Biochemist: The target is a DUF86 domain-containing protein from an unclassified Zunongwangia.

Its sequence is: MKNSLGYIQDMLEHISYIKDFLFDVSEEELSKNKEKEFAIIRSFEVIGEAGKKVDKHLKLKYPGIPWRKMAGFRDILIHDYDRVITEILWITATKELPPLKAQLLQIIEDES

The starting nanobody, numbered sequentially along the chain, is: EVQLVESGGGLVQAGGSLRLSCVASGIIDDSSFLAWYRQPPGNERDWVATIYYSIIEYADSVKGRFTVSRDNAKNTLYLQMNSLEPEDTATYYCWDLFENIWGQGTLVTVSS

The predicted pose of the binder on its target:
Amino acid sequence: MKNSLGYIQDMLEHISYIKDFLFDVSEEELSKNKEKEFAIIRSFEVIGEAGKKVDKHLKLKYPGIPWRKMAGFRDILIHDYDRVITEILWITATKELPPLKAQLLQIIEDES
Amino acid sequence: EVQLVESGGGLVQAGGSLRLSCVASGIIDDSSFLAWYRQPPGNERDWVATIYYSIIEYADSVKGRFTVSRDNAKNTLYLQMNSLEPEDTATYYCWDLFENIWGQGTLVTVSS
């Protein structure tokens, strides 16, 4: 059974994948690359699912982390936003993931 | 707990205008993923408009007639509806994707 630190490591790994997928890539280039787009979508799904599995007591210890928002990353993909999905993925990756990565790394440091 | 409360619905003649408001009990900011949906009588809930950071997008059926906006200081989402048609008759709902919270709805009836 994977523990909460293992789920946080999964989240960090997929944040890193998204960063790598977007390395030296413009938003326009992303809109023309369905393979990257689907890979980024999959990584957001993993981040959301792993975030849901983190123990409630650990979430209460770190209330500054937007646990509900992270779980909601999966839900981006379920709704009717086909025309703007690239833009949504781009802005979520560039605005939300960097501060989240820093917060998750702090958990690993504090709890290891 | 965050709650969303819509208001501003009513009866209006075709060609008229209404402004709907959706007030949140919590904080709304640029990182909030907010949308308007509508449910015509006897039909499923349809997407109308989305606002998330700089992304503003509309369903084709309302583009050019409806405008979504956000006032972060008032924790309020707006939908300005112009050139209303009988087909716009519906219950209008606001939705916060990341919190997964819907408002109660406000009825708009457009008479011919």
């Amino acid at each position: 059974m994977k523990n909460s630190l293992g789920y946080i490591q999964d989240m960090l790994e997929h944040i890193s994948y998204i960063k790598d997928f977007l390395f030296d890539v413009s938003e326009e280039e992303l809109s023309k690359n369905k393979e990257k787009e689907f890979a980024i979508i999959r990584s957001f799904e993993v981040i959301g699912e792993a975030g849901k599995k983190v123990d409630k007591h650990l979430k209460l210890k770190y209330p500054g982390i937007p646990w509900r928002k992270m779980a909601g990353f999966r839900d981006i993909l379920i709704h009717d936003y086909d025309r703007v999905i690239t833009e949504i993925l781009w802005i979520t990756a560039t605005k939300e993931l960097p501060p989240l990565k820093a917060q998750l790394l702090q958990i690993i440091e504090d709890e290891s | 707990e965050v709650q969303l409360v819509e208001s501003g619905g009513g009866l209006v003649q075709a060609g008229g205008s209404l402004r709907l408001s959706c007030v949140a009990s919590g904080i709304i900011d640029d990182s909030s993923f907010l949308a308007w949906y509508r449910q015509p009588p006897g039909n499923e809930r349809d997407w109308v408009a989305t606002i998330y950071y700089s992304i503003i997008e509309y369903a084709d059926s309302v583009k050019g007639r409806f405008t979504v906006s956000r006032d972060n200081a008032k924790n309020t989402l707006y939908l300005q509806m112009n050139s209303l048609e009988p087909e716009d008759t519906a219950t209008y709902y606001c939705w916060d994707l990341f919190e997964n919270i819907w408002g109660q709805g406000t009825l708009v009836t457009v008479s011919s």

Structural biologist: Every structure and binding effect we discuss is computed rather than measured.

Biochemist: Should I expect changing the binder's glutamate 99 to methionine to leave binding intact, or alter it?

Structural biologist: Alter it, for the better, in the prediction. In CDR3, Glu99 makes a salt bridge and a backbone hydrogen bond with target Arg68. Met99 keeps the hydrogen bond and lies against the arginine without pairing charges. Perhaps the salt bridge does not repay the cost of stripping water from glutamate, though other contacts shift too. This mutant becomes the baseline for further substitutions.

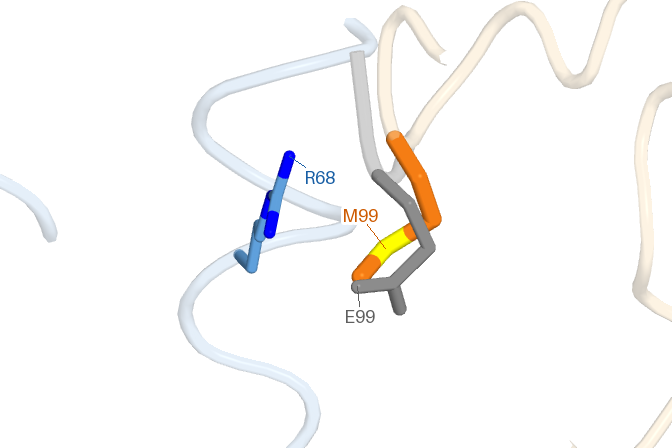
Glutamate 99 to methionine beside target Arg68, with the old side chain gray, the new one orange and the target blue. Each close-up shows one of several predicted models, with close polar atoms joined by dashes; the text counts only contacts that most of the models share.

Biochemist: Is the phenylalanine 98 to tyrosine mutant expected to keep, gain or lose binding?

Structural biologist: Likely to lose binding, so Phe98 stays. Either ring at this CDR3 position rests against target Lys69, Phe73 and Ile76. The added hydroxyl finds no hydrogen bond with the target, so I infer that its polarity is a burden on this largely nonpolar patch.

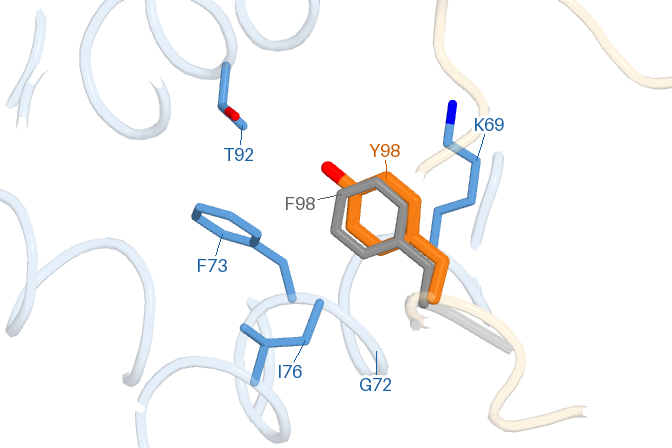
Phenylalanine 98 to tyrosine, with target Lys69, Phe73 and Ile76.

Biochemist: Does phenylalanine 33 to serine undermine what the baseline already does well?

Structural biologist: Yes, predicted binding is far worse. Phe33, in CDR1, lies across target Ile76 and Ile88, whereas serine only grazes Ile88. The hydrogen bond from binder Ser31 to target Lys69 also disappears. A small polar side chain probably leaves the isoleucines poorly covered.

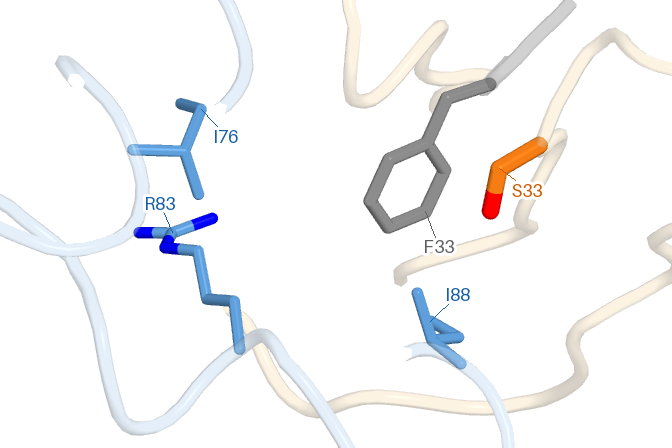
Phenylalanine 33 to serine, with target Ile76, Arg83 and Ile88.

Biochemist: Should I expect tyrosine 52 to phenylalanine to leave binding intact, or change it?

Structural biologist: Expect a change for the worse. In CDR2, Tyr52 sits against target Ile88 and Ile91 and hydrogen-bonds to Thr92. Phenylalanine retains both isoleucine contacts but lacks the hydroxyl for that bond. This suggests that a rigid ring here benefits from a polar anchor.

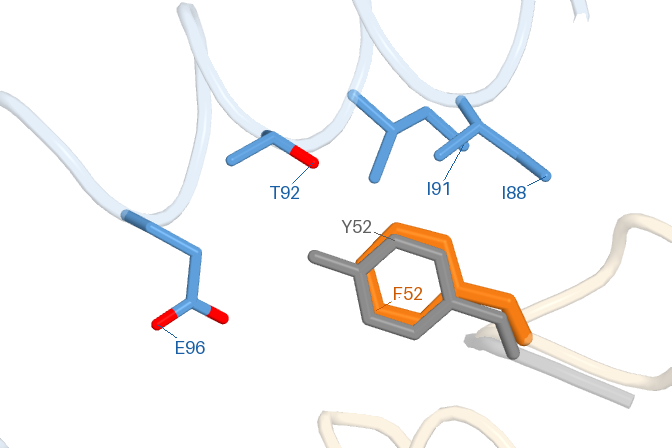
Tyrosine 52 to phenylalanine, with target Ile88, Ile91 and Thr92.

Biochemist: Would isoleucine 55 to glycine be expected to keep, gain or lose binding?

Structural biologist: Likely to lose a great deal. Ile55, also in CDR2, nestles against Glu87, Ile88 and Ile91 on a target helix. The mutant cannot be placed reliably on the target, so its contacts are unknown. Removing the side chain presumably sacrifices that packing and may loosen the loop.

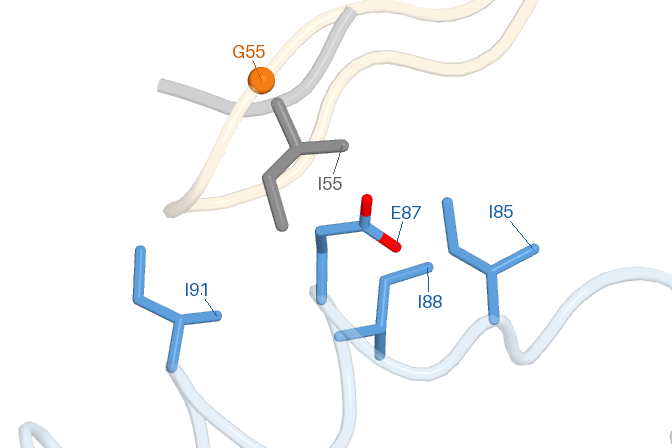
Isoleucine 55 to glycine, overlaid on the baseline pose, with target Glu87, Ile88 and Ile91.

Biochemist: Does tyrosine 52 to aspartate undermine the baseline?

Structural biologist: Yes, severely, according to the prediction, and no trustworthy arrangement of the complex emerges. Tyrosine covers target Ile88 and Ile91 and reaches Thr92. Aspartate is short and charged, which plausibly makes it a poor neighbour for those isoleucines.

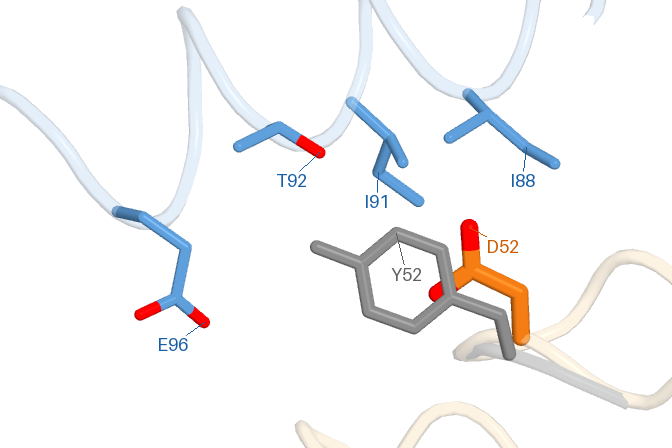
Tyrosine 52 to aspartate, overlaid on the baseline pose, with target Ile88, Ile91 and Thr92.

Biochemist: Should tyrosine 52 to methionine leave binding intact, or change it?

Structural biologist: Leave it about intact, as modelled. Met52 touches target Ile88 but gives up Ile91 and the bond to Thr92, so that bond is not indispensable. The contacts do not explain why methionine fares better than phenylalanine, though its flexibility might help. With no gain, the baseline keeps Tyr52.

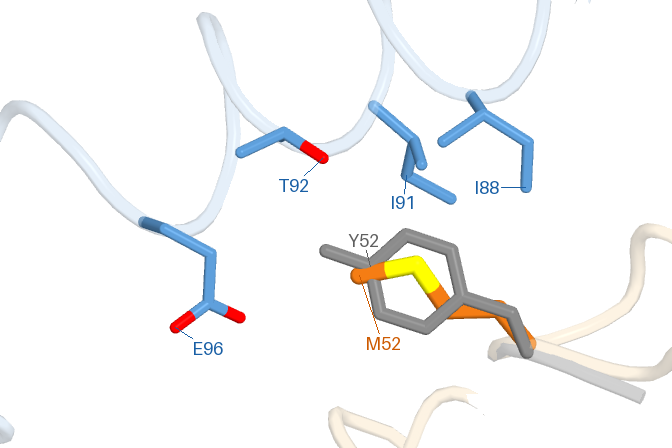
Tyrosine 52 to methionine, with target Ile88, Ile91 and Thr92.

Biochemist: Is glutamate 57 to arginine predicted to keep, gain or lose binding?

Structural biologist: Likely to lose binding. Both side chains at this CDR2 position lean on Ile85 in a target loop, while binder Leu97 loses touch with target Arg83 in the mutant. The charge reversal may be unfavorable, but the local contacts show no clear cause.

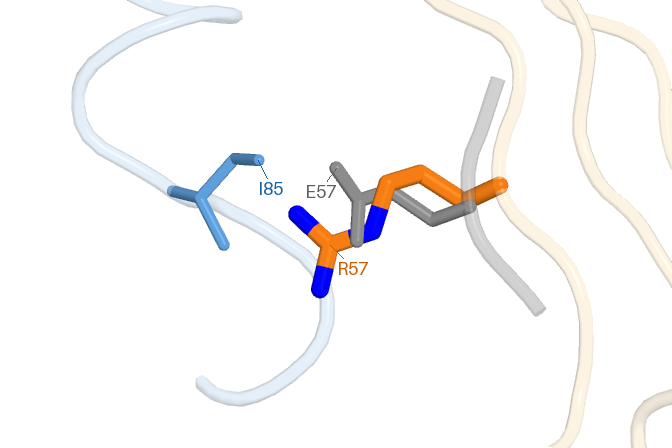
Glutamate 57 to arginine, with target Ile85.

Biochemist: Does serine 31 to aspartate undermine what the baseline does well?

Structural biologist: No, predicted binding keeps pace. Ser31, in CDR1, hydrogen-bonds to target Lys69. Aspartate makes a backbone hydrogen bond and a salt bridge with that lysine, but also brings its negative charge near target Glu96. Attraction and repulsion may roughly cancel, and Ser31 stays.

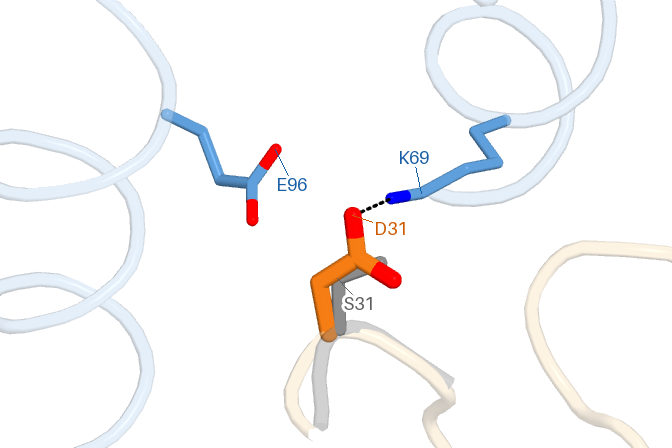
Serine 31 to aspartate, with target Lys69 and Glu96.

Biochemist: Should I expect phenylalanine 33 to arginine to preserve binding, or change it?

Structural biologist: Expect a large change for the worse. Where the ring sits firmly on target Ile76 and Ile88, arginine merely brushes them and Arg83. Binder Asp29 and Ser32 gain polar contacts with target Lys69, but packing is lost elsewhere. A positive charge seems ill suited to a hydrophobic patch bordered by another arginine.

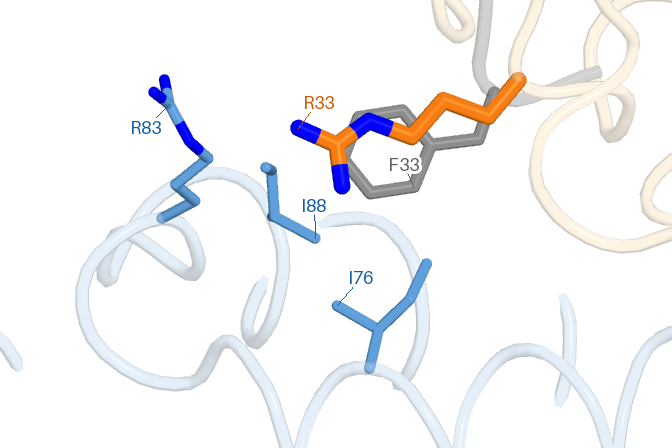
Phenylalanine 33 to arginine, with target Ile76, Arg83 and Ile88.

Biochemist: I would like to know whether isoleucine 55 to methionine is expected to keep, gain or lose binding.

Structural biologist: Likely to lose heavily. Met55 still meets target Glu87 and Ile88 but misses Ile91. Binder Phe33 also parts from target Ile76, and binder Tyr52 from target Ile88. Taken with the glycine result, this suggests that isoleucine's branched shape matters beyond its being hydrophobic.

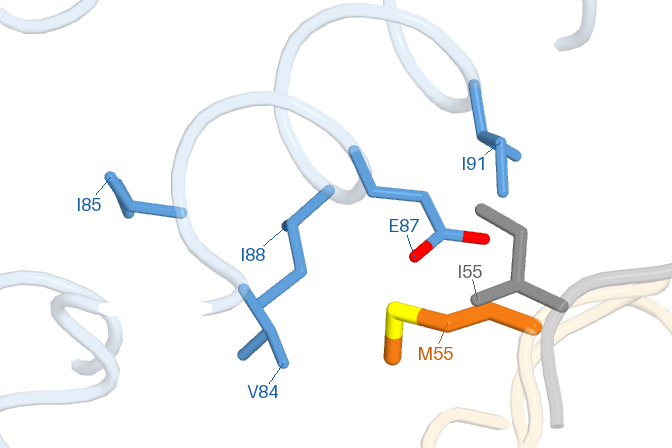
Isoleucine 55 to methionine, with target Glu87, Ile88 and Ile91.

Biochemist: Does serine 31 to leucine undermine the baseline?

Structural biologist: Yes, the prediction is much worse, and the binder's placement is too uncertain to read contacts from. Leucine's side chain cannot hydrogen-bond to target Lys69 as serine's can. Since aspartate is tolerated, I infer that this charged neighbourhood prefers something small and polar.

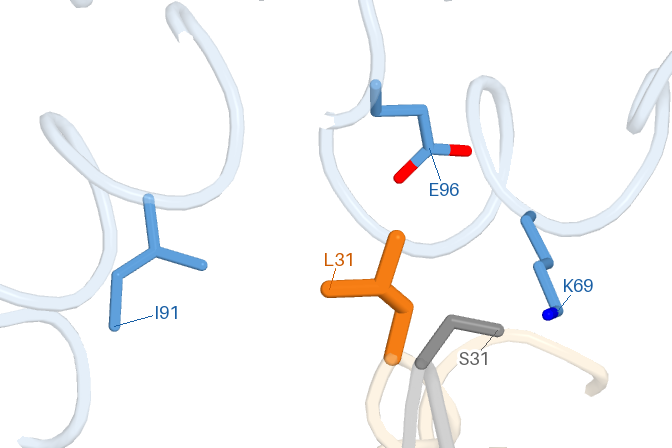
Serine 31 to leucine, with target Lys69, Ile91 and Glu96.

Biochemist: Should phenylalanine 33 to valine leave binding intact, or change it?

Structural biologist: Change it, greatly for the worse, as computed. Valine holds on to target Ile88 but not Ile76, and binder Ile55 slips off target Ile88. Alongside serine and arginine, this suggests that position 33 needs bulk and nonpolar character together.

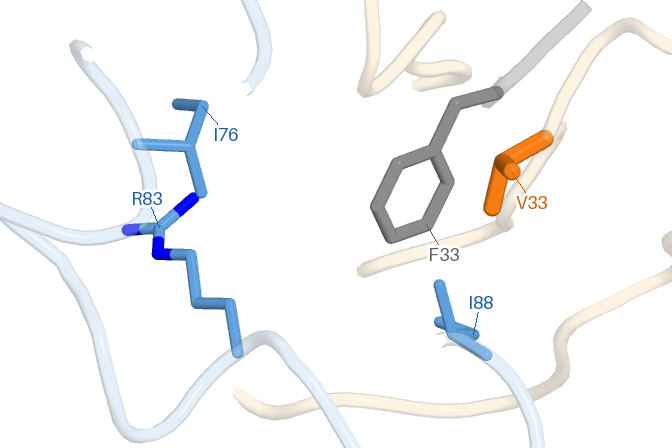
Phenylalanine 33 to valine, with target Ile76, Arg83 and Ile88.

Biochemist: Is the phenylalanine 98 to leucine mutant expected to keep, gain or lose binding?

Structural biologist: Likely to gain binding. Leucine stays against target Lys69 and Phe73 while dropping the ring's contact with Ile76, so the contacts alone do not explain the gain. With tyrosine worse and leucine better, a more compact nonpolar side chain may fit more comfortably. Leu98 joins Met99 in the baseline.

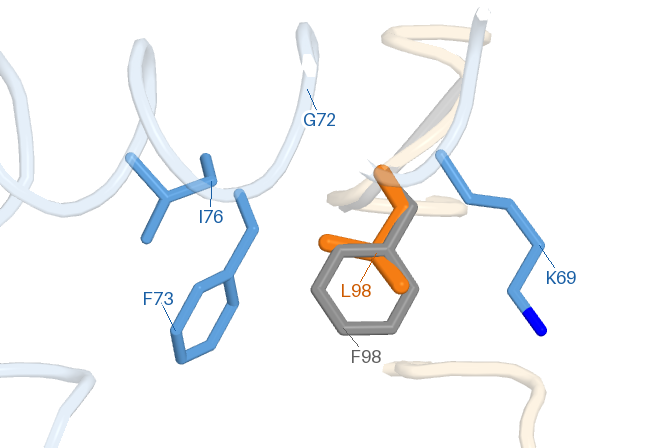
Phenylalanine 98 to leucine, with target Lys69, Gly72, Phe73 and Ile76.

Biochemist: Does returning methionine 99 to glutamate undermine this baseline?

Structural biologist: Yes, it weakens predicted binding. Glutamate keeps both the backbone hydrogen bond and the packing with target Arg68, and restores the salt bridge, while binder Leu97 loses target Arg83. Merely touching Arg68 therefore cannot explain methionine's advantage, and the cost of partly burying a charge remains a plausible reason. Met99 stays.

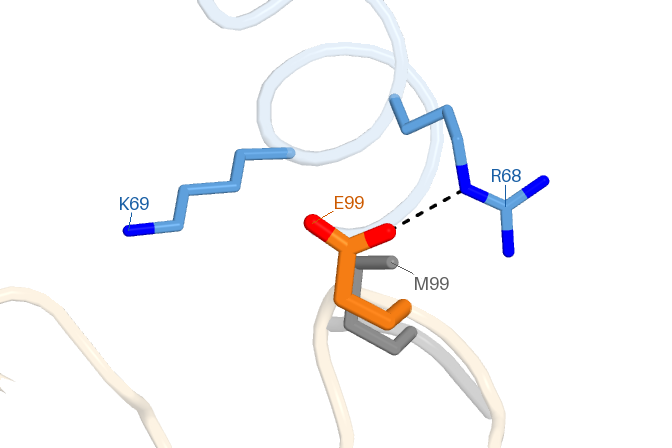
Methionine 99 to glutamate, with target Arg68 and Lys69.

Biochemist: Should I expect leucine 97 to phenylalanine to leave binding intact, or change it?

Structural biologist: Change it, for the worse, in the prediction. Either residue at this CDR3 position contacts target Ile76 and Arg83, but in the mutant binder Glu57 separates from target Ile85. The larger ring finds no new partner and may nudge the binder out of position, so Leu97 remains.

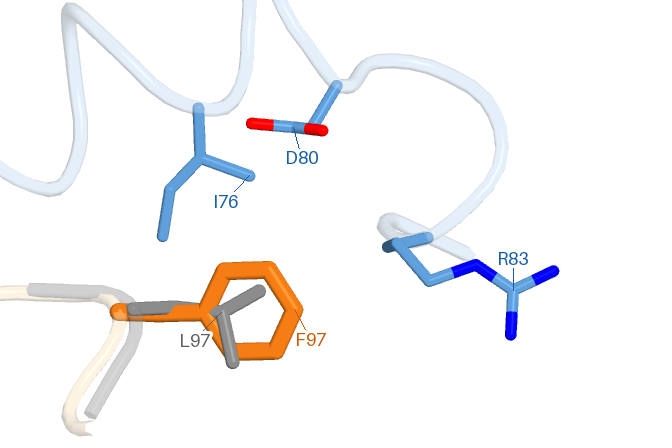
Leucine 97 to phenylalanine, with target Ile76, Asp80 and Arg83.

Biochemist: Which design comes out best overall?

Structural biologist: The one combining glutamate 99 to methionine with phenylalanine 98 to leucine. Its predicted binding is far better than the starting nanobody's, and its interface is modelled with confidence.

Its sequence is: EVQLVESGGGLVQAGGSLRLSCVASGIIDDSSFLAWYRQPPGNERDWVATIYYSIIEYADSVKGRFTVSRDNAKNTLYLQMNSLEPEDTATYYCWDLLMNIWGQGTLVTVSS

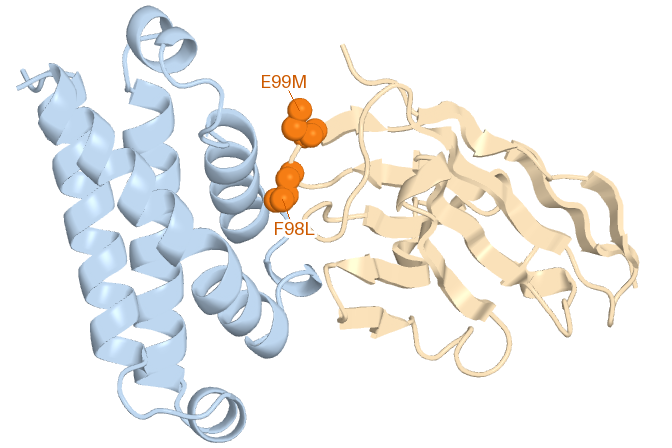
The whole final complex, with the target pale blue, the binder pale orange and the substituted Leu98 and Met99 side chains as orange spheres.

Biochemist: What does this target want from a binder?

Structural biologist: The predictions favor well-fitted nonpolar cover for target Ile76, Ile88 and Ile91. On the binder, that means a large hydrophobic ring at 33, branched isoleucine at 55, tyrosine or methionine at 52, and leucine at 97. They also favor compact leucine at 98 against target Lys69 and Phe73, methionine over glutamate at 99 beside target Arg68, and a small polar residue at 31 facing target Lys69. Binder Glu1, Trp47, Tyr53 and Trp95 make contacts too, but no mutant tests them.

The largest predicted losses come from shrinking or charging binder position 33, reshaping 55, or placing aspartate at 52 or leucine at 31. Aromatic rings at 97 or 98, phenylalanine at 52 and arginine at 57 are also disfavored. An added salt bridge brings no predicted gain at either 31 or 99, so shape looks a better guide here than charge pairing.